The target was copper resistance protein NlpE from Pasteurellaceae.

Target sequence: MKKLTLIALATILSACSMLQQKTVSGTYQGTLPCADCEKIEAKLELNNDGTYQYSTIYHKNKEQHPFIEKGTYSWDANKSGVIRLINSDNIAIKVADTYAEFCDASGNTINSKKLNYKLQKVVQ

Starting minibinder sequence: KEEELKVLIIYYFFTLRFMIKQLNQAINSGGGEENLKKIIKILKEIIDFLSSFIDEVIEILKEEEQ

Co-folded model of the target and the binder:
């Protein structure tokens, strides 16, 4: 029910994203805050065809647990410069020139002195 | 205080995604007693994690009462 609705919306939005997209494409890397583990290493690859790959390594109890999430991204209807990772719980990401920043569910940046949700753009 | 609660929710929620991914890997690894023990351990960790989240929310709410 909700999955069918999300799939239909993702298909339509993917077509629009393909028309747009050179400025966000690239690879973004860094570490993300973790409440139950040592760290989360993250790599987000945004492709100019509107697809993404989100690769993470969850470091818990000195063990490494790699994960890969793939799908399509689309522009948020309301928040300028924000994309949604359709197949990763619709997570909102603000994409700037040199970084990608994870956002709250409304697409707003997370203002914390303690927590940093920015992934830096890889420069070749 | 409202901003503090929002940050806490996000912090726990972004972490919980990975705990659930661990659980899904264990479920998809098949059956057997050893794998069942692993699933139960991960479930216990998730329960403890959520209990810690609730305790922190309660602590924030108590500070507002003062």
């Amino acid at each position: 029910m909700k999955k069918l609705t999300l799939i239909a919306l993702a298909t339509i939005l993917s077509a629009c994203s393909m028309l747009q997209q050179k400025t966000v494409s690239g690879t973004y890397q860094g570490t993300l805050p973790c409440a139950d583990c040592e760290k989360i290493e993250a790599k987000l690859e945004l492709n100019n065809d509107g697809t993404y790959q989100y690769s993470t390594i969850y470091h818990k109890n000195k063990e490494q647990h790699p994960f890969i999430e793939k799908g399509t991204y689309s522009w948020d209807a309301n928040k300028s410069g924000v994309i949604r990772l359709i197949n990763s719980d619709n997570i909102a990401i603000k994409v700037a020139d040199t970084y990608a920043e994870f956002c709250d569910a409304s697409g707003n940046t997370i203002n914390s002195k303690k927590l940093n949700y920015k992934l830096q753009k890889v420069v070749q | 205080k409202e901003e503090e609660l929002k940050v806490l929710i996000i912090y726990y929620f972004f972490t919980l995604r990975f705990m659930i991914k661990q659980l899904n890997q264990a479920i998809n690894s098949g059956g057997g007693e050893e794998n069942l023990k692993k699933i139960i351990k991960i479930l216990k960790e998730i329960i403890d994690f959520l209990s810690s989240f609730i305790d922190e929310v309660i602590e924030i709410l108590k500070e507002e009462e003062q």

All structures and effects on binding described here were computed from models of the complex, not measured.

## Step 1: V7F+T15R

Following V7F+T15R, the complex showed severely impaired predicted binding. On the binder's first helix, Val7 had only grazed the target loop around Ile110, while Thr15 had rested against target Ala35 and Asp36 and hydrogen-bonded to the Ala35 backbone. Both replacements were bulkier, but the variant could not be placed reliably on the target, and neither mutation could be singled out.

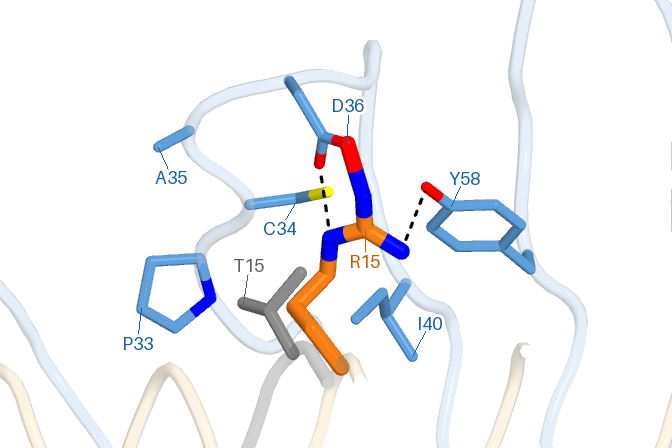
T15R near target Cys34, Ala35 and Asp36, with the old side chain in gray, the new one in orange and target residues in blue. The close-ups each come from a single predicted structure, whose polar contacts are dashed; some don't hold up in repeat predictions, and the text doesn't count them.

## Step 2: F14I

F14I was likely detrimental to predicted binding relative to the working design, still the starting sequence. Phe14, on the binder's first helix, had touched a hydrophobic patch formed by target Ile91, Phe102 and Tyr117. Isoleucine reached only Tyr117, suggesting that a side chain branched close to the backbone covered this patch poorly.

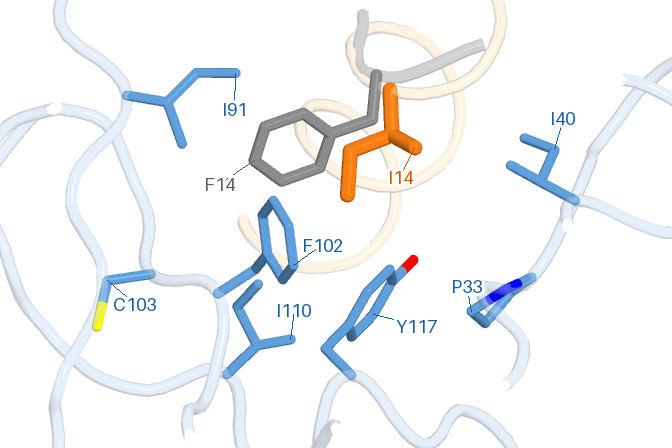
F14I beside target Ile91, Phe102 and Tyr117.

## Step 3: T15R

The T15R variant was predicted to bind far more weakly than the working design. Again no reliable bound arrangement emerged, so arginine alone was enough to cause a loss like that in step 1. The binder's small Thr15 could sit close against target Ala35 and bond to its backbone, a fit that a long, charged side chain probably could not reproduce.

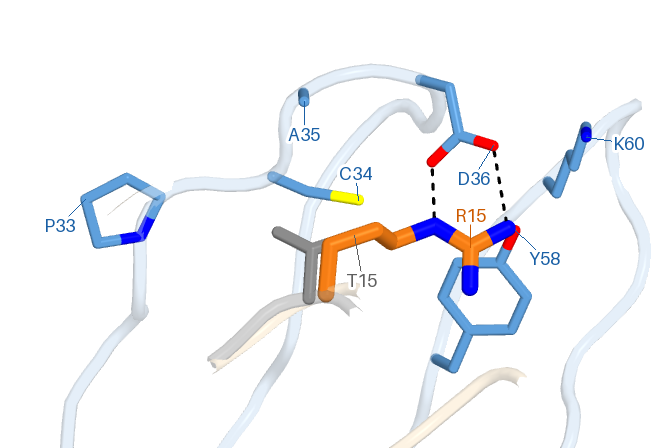
T15R with target Ala35, Asp36, Tyr58 and Lys60.

## Step 4: Y11K+F49L

Introducing Y11K+F49L brought a steep decline in predicted binding. Tyr11, on the binder's first helix, had lain against target Pro33, Cys34, Ala35 and Leu115 and hydrogen-bonded to the Cys34 backbone. Lysine kept those neighbors but lost the bond. On the second helix, Leu49 retained phenylalanine's contact with target Asp36 but not with Ala35. Either loss could have contributed, and the pair was dropped.

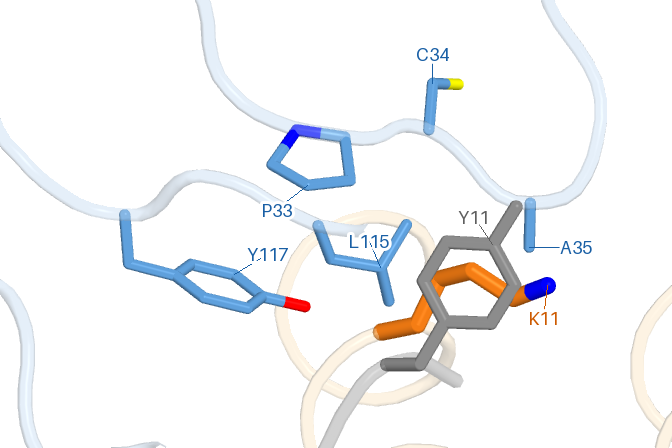
Y11K among target Pro33, Cys34, Ala35 and Leu115.

## Step 5: I10L+I20L

Relative to the working design, I10L+I20L seemed to leave modelled complex formation essentially unaffected, and it was not adopted. Both positions lay on the binder's first helix. Leu10 kept isoleucine's contacts with target Asp104 and Ile110 but lost Tyr117, while residue 20 made no lasting target contact in either form.

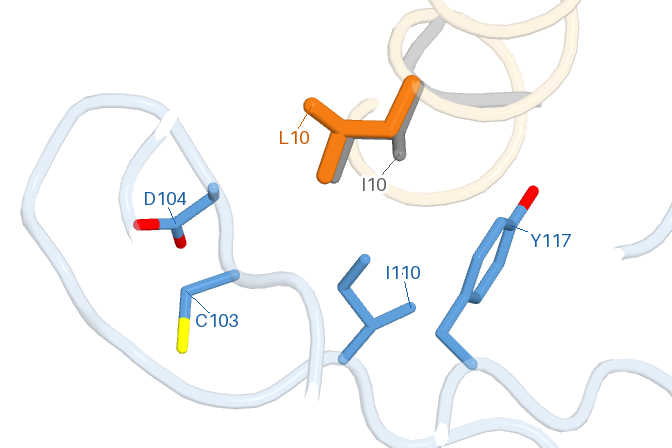
I10L near target Asp104, Ile110 and Tyr117.

## Step 6: F14L

F14L was predicted to render the binder more potent at binding the target, and this variant became the working design. Leu14 held target Ile91 and Tyr117, although it gave up Phe102 here. Elsewhere, binder Val7 settled against target Ile110, and binder Arg17 against target Ser88.

Since isoleucine had fared poorly at this position, shape apparently mattered more than size alone. Leucine branches farther from the backbone and suits a helix well, so it may have reached the patch while letting the helix seat better than phenylalanine did.

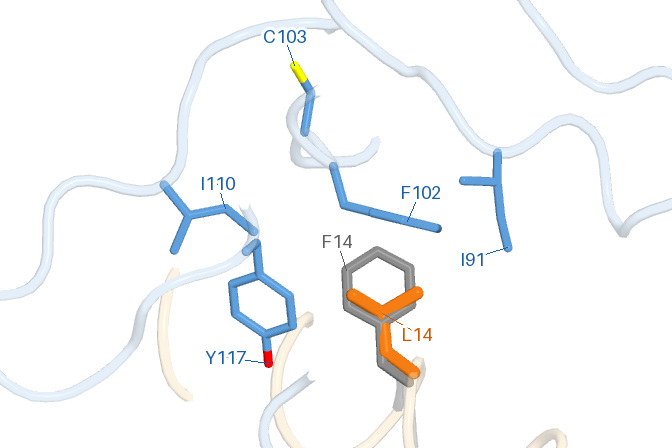
F14L beside target Ile91, Phe102 and Tyr117.

## Step 7: Y11K

Following Y11K, the complex showed much poorer computed binding than the new working design. Binder Lys11 touched only target Ala35, losing Pro33, Cys34, Leu115 and the backbone hydrogen bond. New contacts from binder Val7, Tyr12 and Phe13 did not compensate. Tyrosine's broad ring and hydrogen bonding probably suited these target loops much better than a flexible, charged chain.

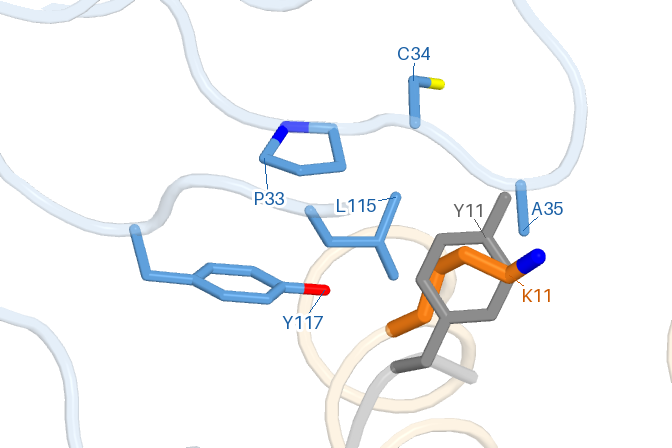
Y11K with target Pro33, Cys34, Ala35 and Leu115.

## Step 8: I10L+Q25R

I10L+Q25R was likely beneficial for predicted binding, and both mutations joined F14L in the working design. Binder residue 10 kept target Ile110 and exchanged Asp104 for Cys103 and Tyr117. Farther along the first helix, Arg25 preserved glutamine's contact with target Phe67 and added a hydrogen bond to the Pro66 backbone. Binder Glu3 also bonded to the backbone of target Asn111, and binder Phe13 and Gln22 gained packing against target Ile91 and His65, respectively.

The neutral result of step 5 hinted that arginine's longer reach mattered, but the background had changed, and neither mutation was tested alone.

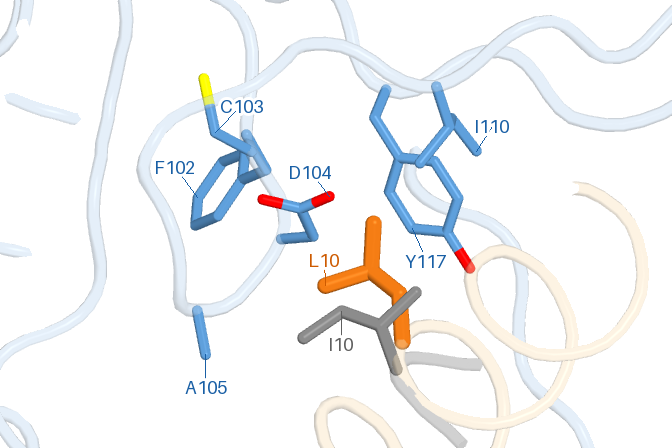
I10L near target Cys103, Asp104, Ile110 and Tyr117.

## Step 9: L50I

The L50I variant had predicted binding on par with the working design and was not retained. Neither side chain at this position on the binder's second helix engaged the target consistently, which probably explained why the exchange mattered little.

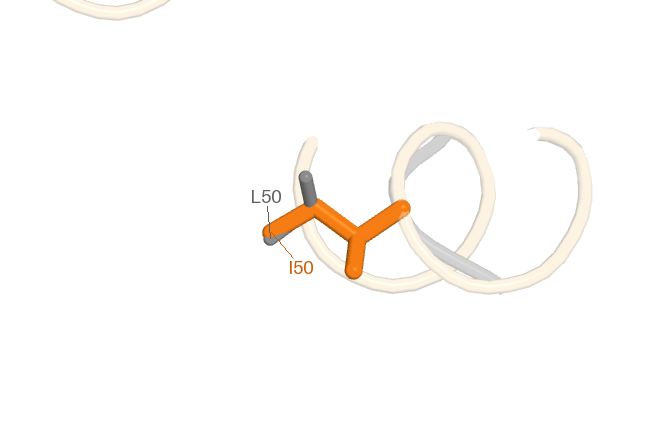
L50I, with no target residue near enough to be shown.

## Step 10: V7A+Y11K

Introducing V7A+Y11K produced a large fall in expected binding. Shortening binder Val7 removed its packing against target Ile110 and Ser112. Binder Lys11 kept tyrosine's neighbors but lacked the bond to target Cys34. Both new residues made backbone hydrogen bonds to target Tyr117, and binder Lys6 formed a salt bridge with target Asp104, yet these gains were insufficient. Given step 7, losing tyrosine could have accounted for much of the damage.

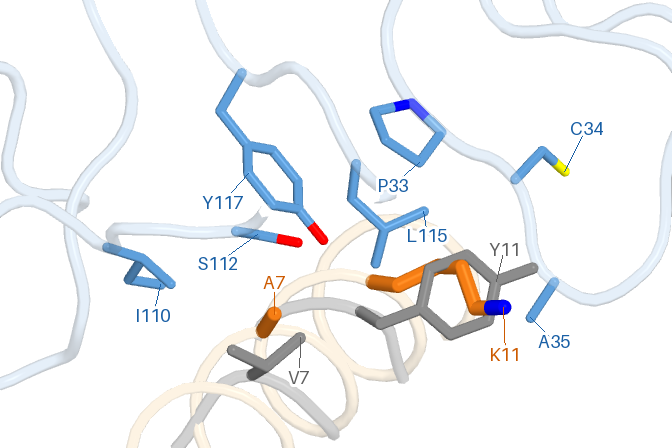
V7A+Y11K with target Pro33, Cys34, Ile110, Ser112 and Tyr117.

## Step 11: K21Q

Relative to the working design, K21Q seemed to disfavor complex formation in the models. Lys21, on the binder's first helix, had lain across Phe67 and Glu69 of a target strand and formed a salt bridge with the glutamate. Glutamine still touched Phe67 and hydrogen-bonded to Glu69, which suggested that a neutral polar group was no full substitute for the positive charge.

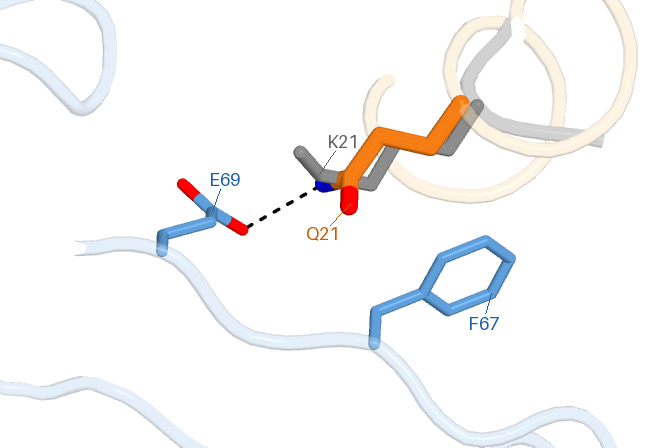
K21Q opposite target Phe67 and Glu69.

## Step 12: Y11K+F49L

Applied to the current working design, Y11K+F49L was expected to make the binder less potent at binding. Binder Lys11 lost target Leu115 and the bond to Cys34, though its backbone bonded to Tyr117. Binder Leu49 merely brushed target Ala35 and Asp36, where phenylalanine had packed. The penalty was milder than in step 4, for reasons the contacts did not make clear.

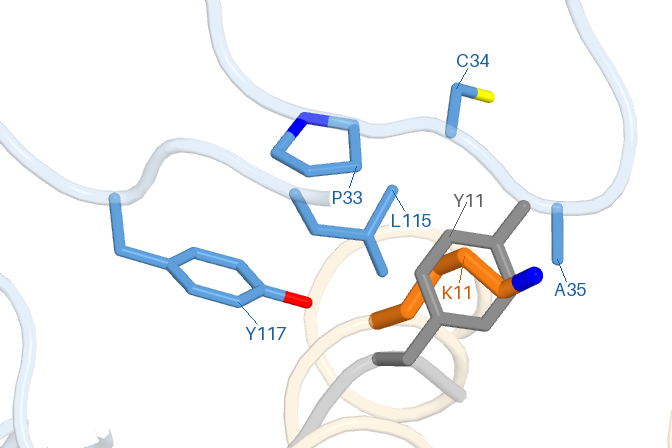
Y11K near target Pro33, Cys34, Leu115 and Tyr117.

## Step 13: L10F+K21V

Following L10F+K21V, predicted binding was greatly impaired. Binder Phe10 traded target Cys103 for Phe102, while binder Leu14 lost both Ile91 and Phe102, as though the larger ring had displaced it. Binder Val21 kept target Phe67 but could not pair with Glu69. That loss echoed step 11, although the two mutations' shares remained unresolved.

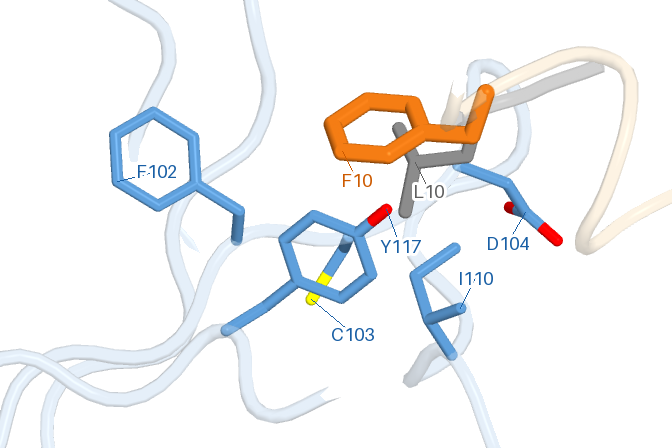
L10F beside target Phe102, Cys103, Ile110 and Tyr117.

## Step 14: K6Y

K6Y was likely neutral for predicted binding and was not carried forward. Near the start of the binder's first helix, lysine and tyrosine alike only skimmed target Asp104. Binder Glu3 lost its bond to target Asn111 and binder Gln22 gained contact with target Phe67, with little apparent net effect.

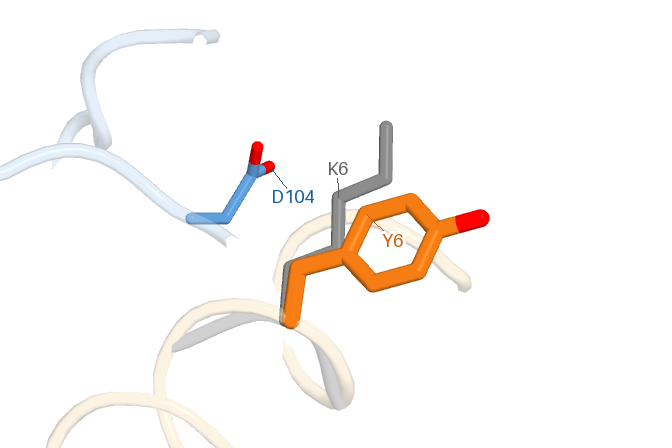
K6Y near target Asp104.

## Step 15: N28K

The N28K variant roughly matched the working design in computed binding and did not replace it. Residue 28, toward the far end of the binder's first helix, had no persistent target contact before or after, so the added charge apparently found no partner there.

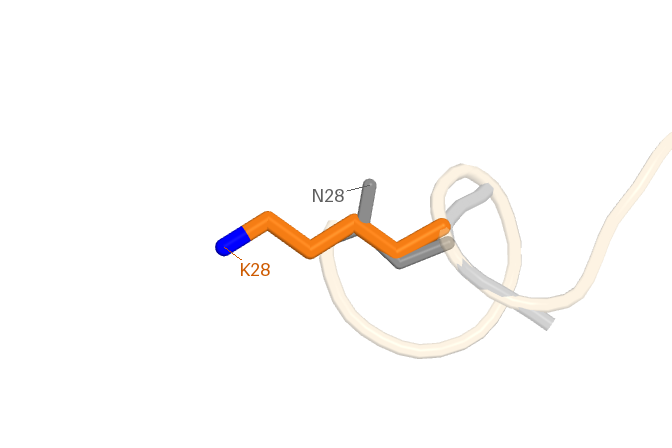
N28K, with no target residue close enough to appear.

## Step 16: L14F+E45S

Introducing L14F+E45S led to a decline in predicted binding. Binder Phe14 touched target Ile91, Phe102 and Tyr117, just as Leu14 did by this stage, but neighboring binder Leu10 lost target Cys103 and Tyr117. On the second helix, Ser45 reduced a salt bridge with target Lys60 to a hydrogen bond. The result agreed with the preference for leucine in step 6, though the lost charge pair may also have contributed.

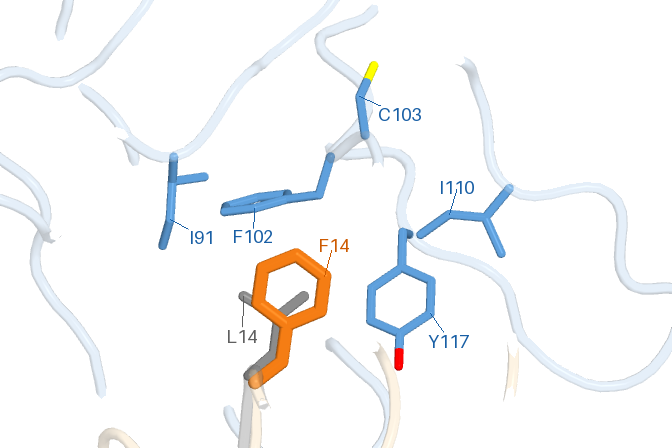
L14F with target Ile91, Phe102, Cys103 and Tyr117.

## Step 17: Y11K+M19K

Relative to the working design, Y11K+M19K seemed to disfavor modelled complex formation strongly. Binder Lys11 again lost target Leu115 and the bond to Cys34. On the same helix, Met19 had rested against target Asp36. Lys19 formed a salt bridge with that aspartate but also approached the like charge of target Lys60. Repulsion may have offset the new pairing, although losing tyrosine could have sufficed to explain the result.

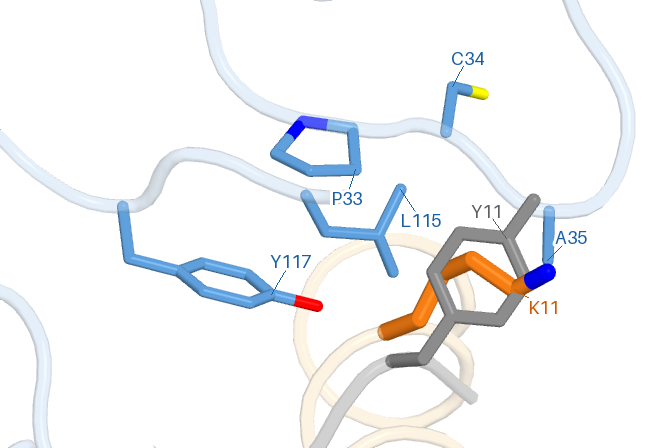
Y11K among target Pro33, Cys34, Ala35, Leu115 and Tyr117.

## The resulting design and the target's preferences

The best design carried I10L+F14L+Q25R, from steps 6 and 8. It was predicted to bind far better than the starting sequence, and its interface was modelled with confidence.

Final sequence: KEEELKVLILYYFLTLRFMIKQLNRAINSGGGEENLKKIIKILKEIIDFLSSFIDEVIEILKEEEQ

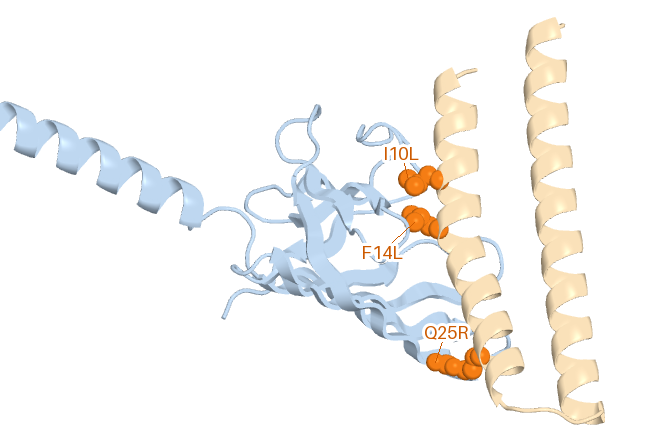
The whole final complex, with the target in pale blue, the binder in pale orange and the I10L, F14L and Q25R side chains as orange spheres.

The predictions favored a binder whose first helix carried most of the interface. Against the target loop from Pro33 to Asp36, they favored an aromatic, hydrogen-bonding Tyr11 and a small, polar Thr15. At the hydrophobic patch of target Ile91, Phe102 and Tyr117, binder Leu14 outperformed both phenylalanine and isoleucine, and aliphatic Val7 and Leu10 covered nearby target Ile110.

Farther along the helix, positive charge suited the target's surface. Binder Lys21 paired with target Glu69, and binder Arg25, favored together with Leu10, reached the backbone of target Pro66. Three other binder residues were never varied, so their roles rested on contacts alone: Arg17 paired with target Glu69 and Asp89, Phe18 packed against strands bearing target Tyr58 and Phe67, and Gln22 bonded to target His65. On the second helix, acidic Glu45 met target Lys60 and aromatic Phe49 covered target Ala35 and Asp36, though neither was changed in isolation.

The predictions argued most strongly against lysine at binder position 11 and arginine at 15, and also against removing the charge at 21. Phenylalanine at 7 or 10 and lysine at 19 appeared only in unfavorable pairs, leaving their own effects uncertain. Single mutations at positions 6, 28 and 50, at or beyond the edge of the interface, offered no predicted gain.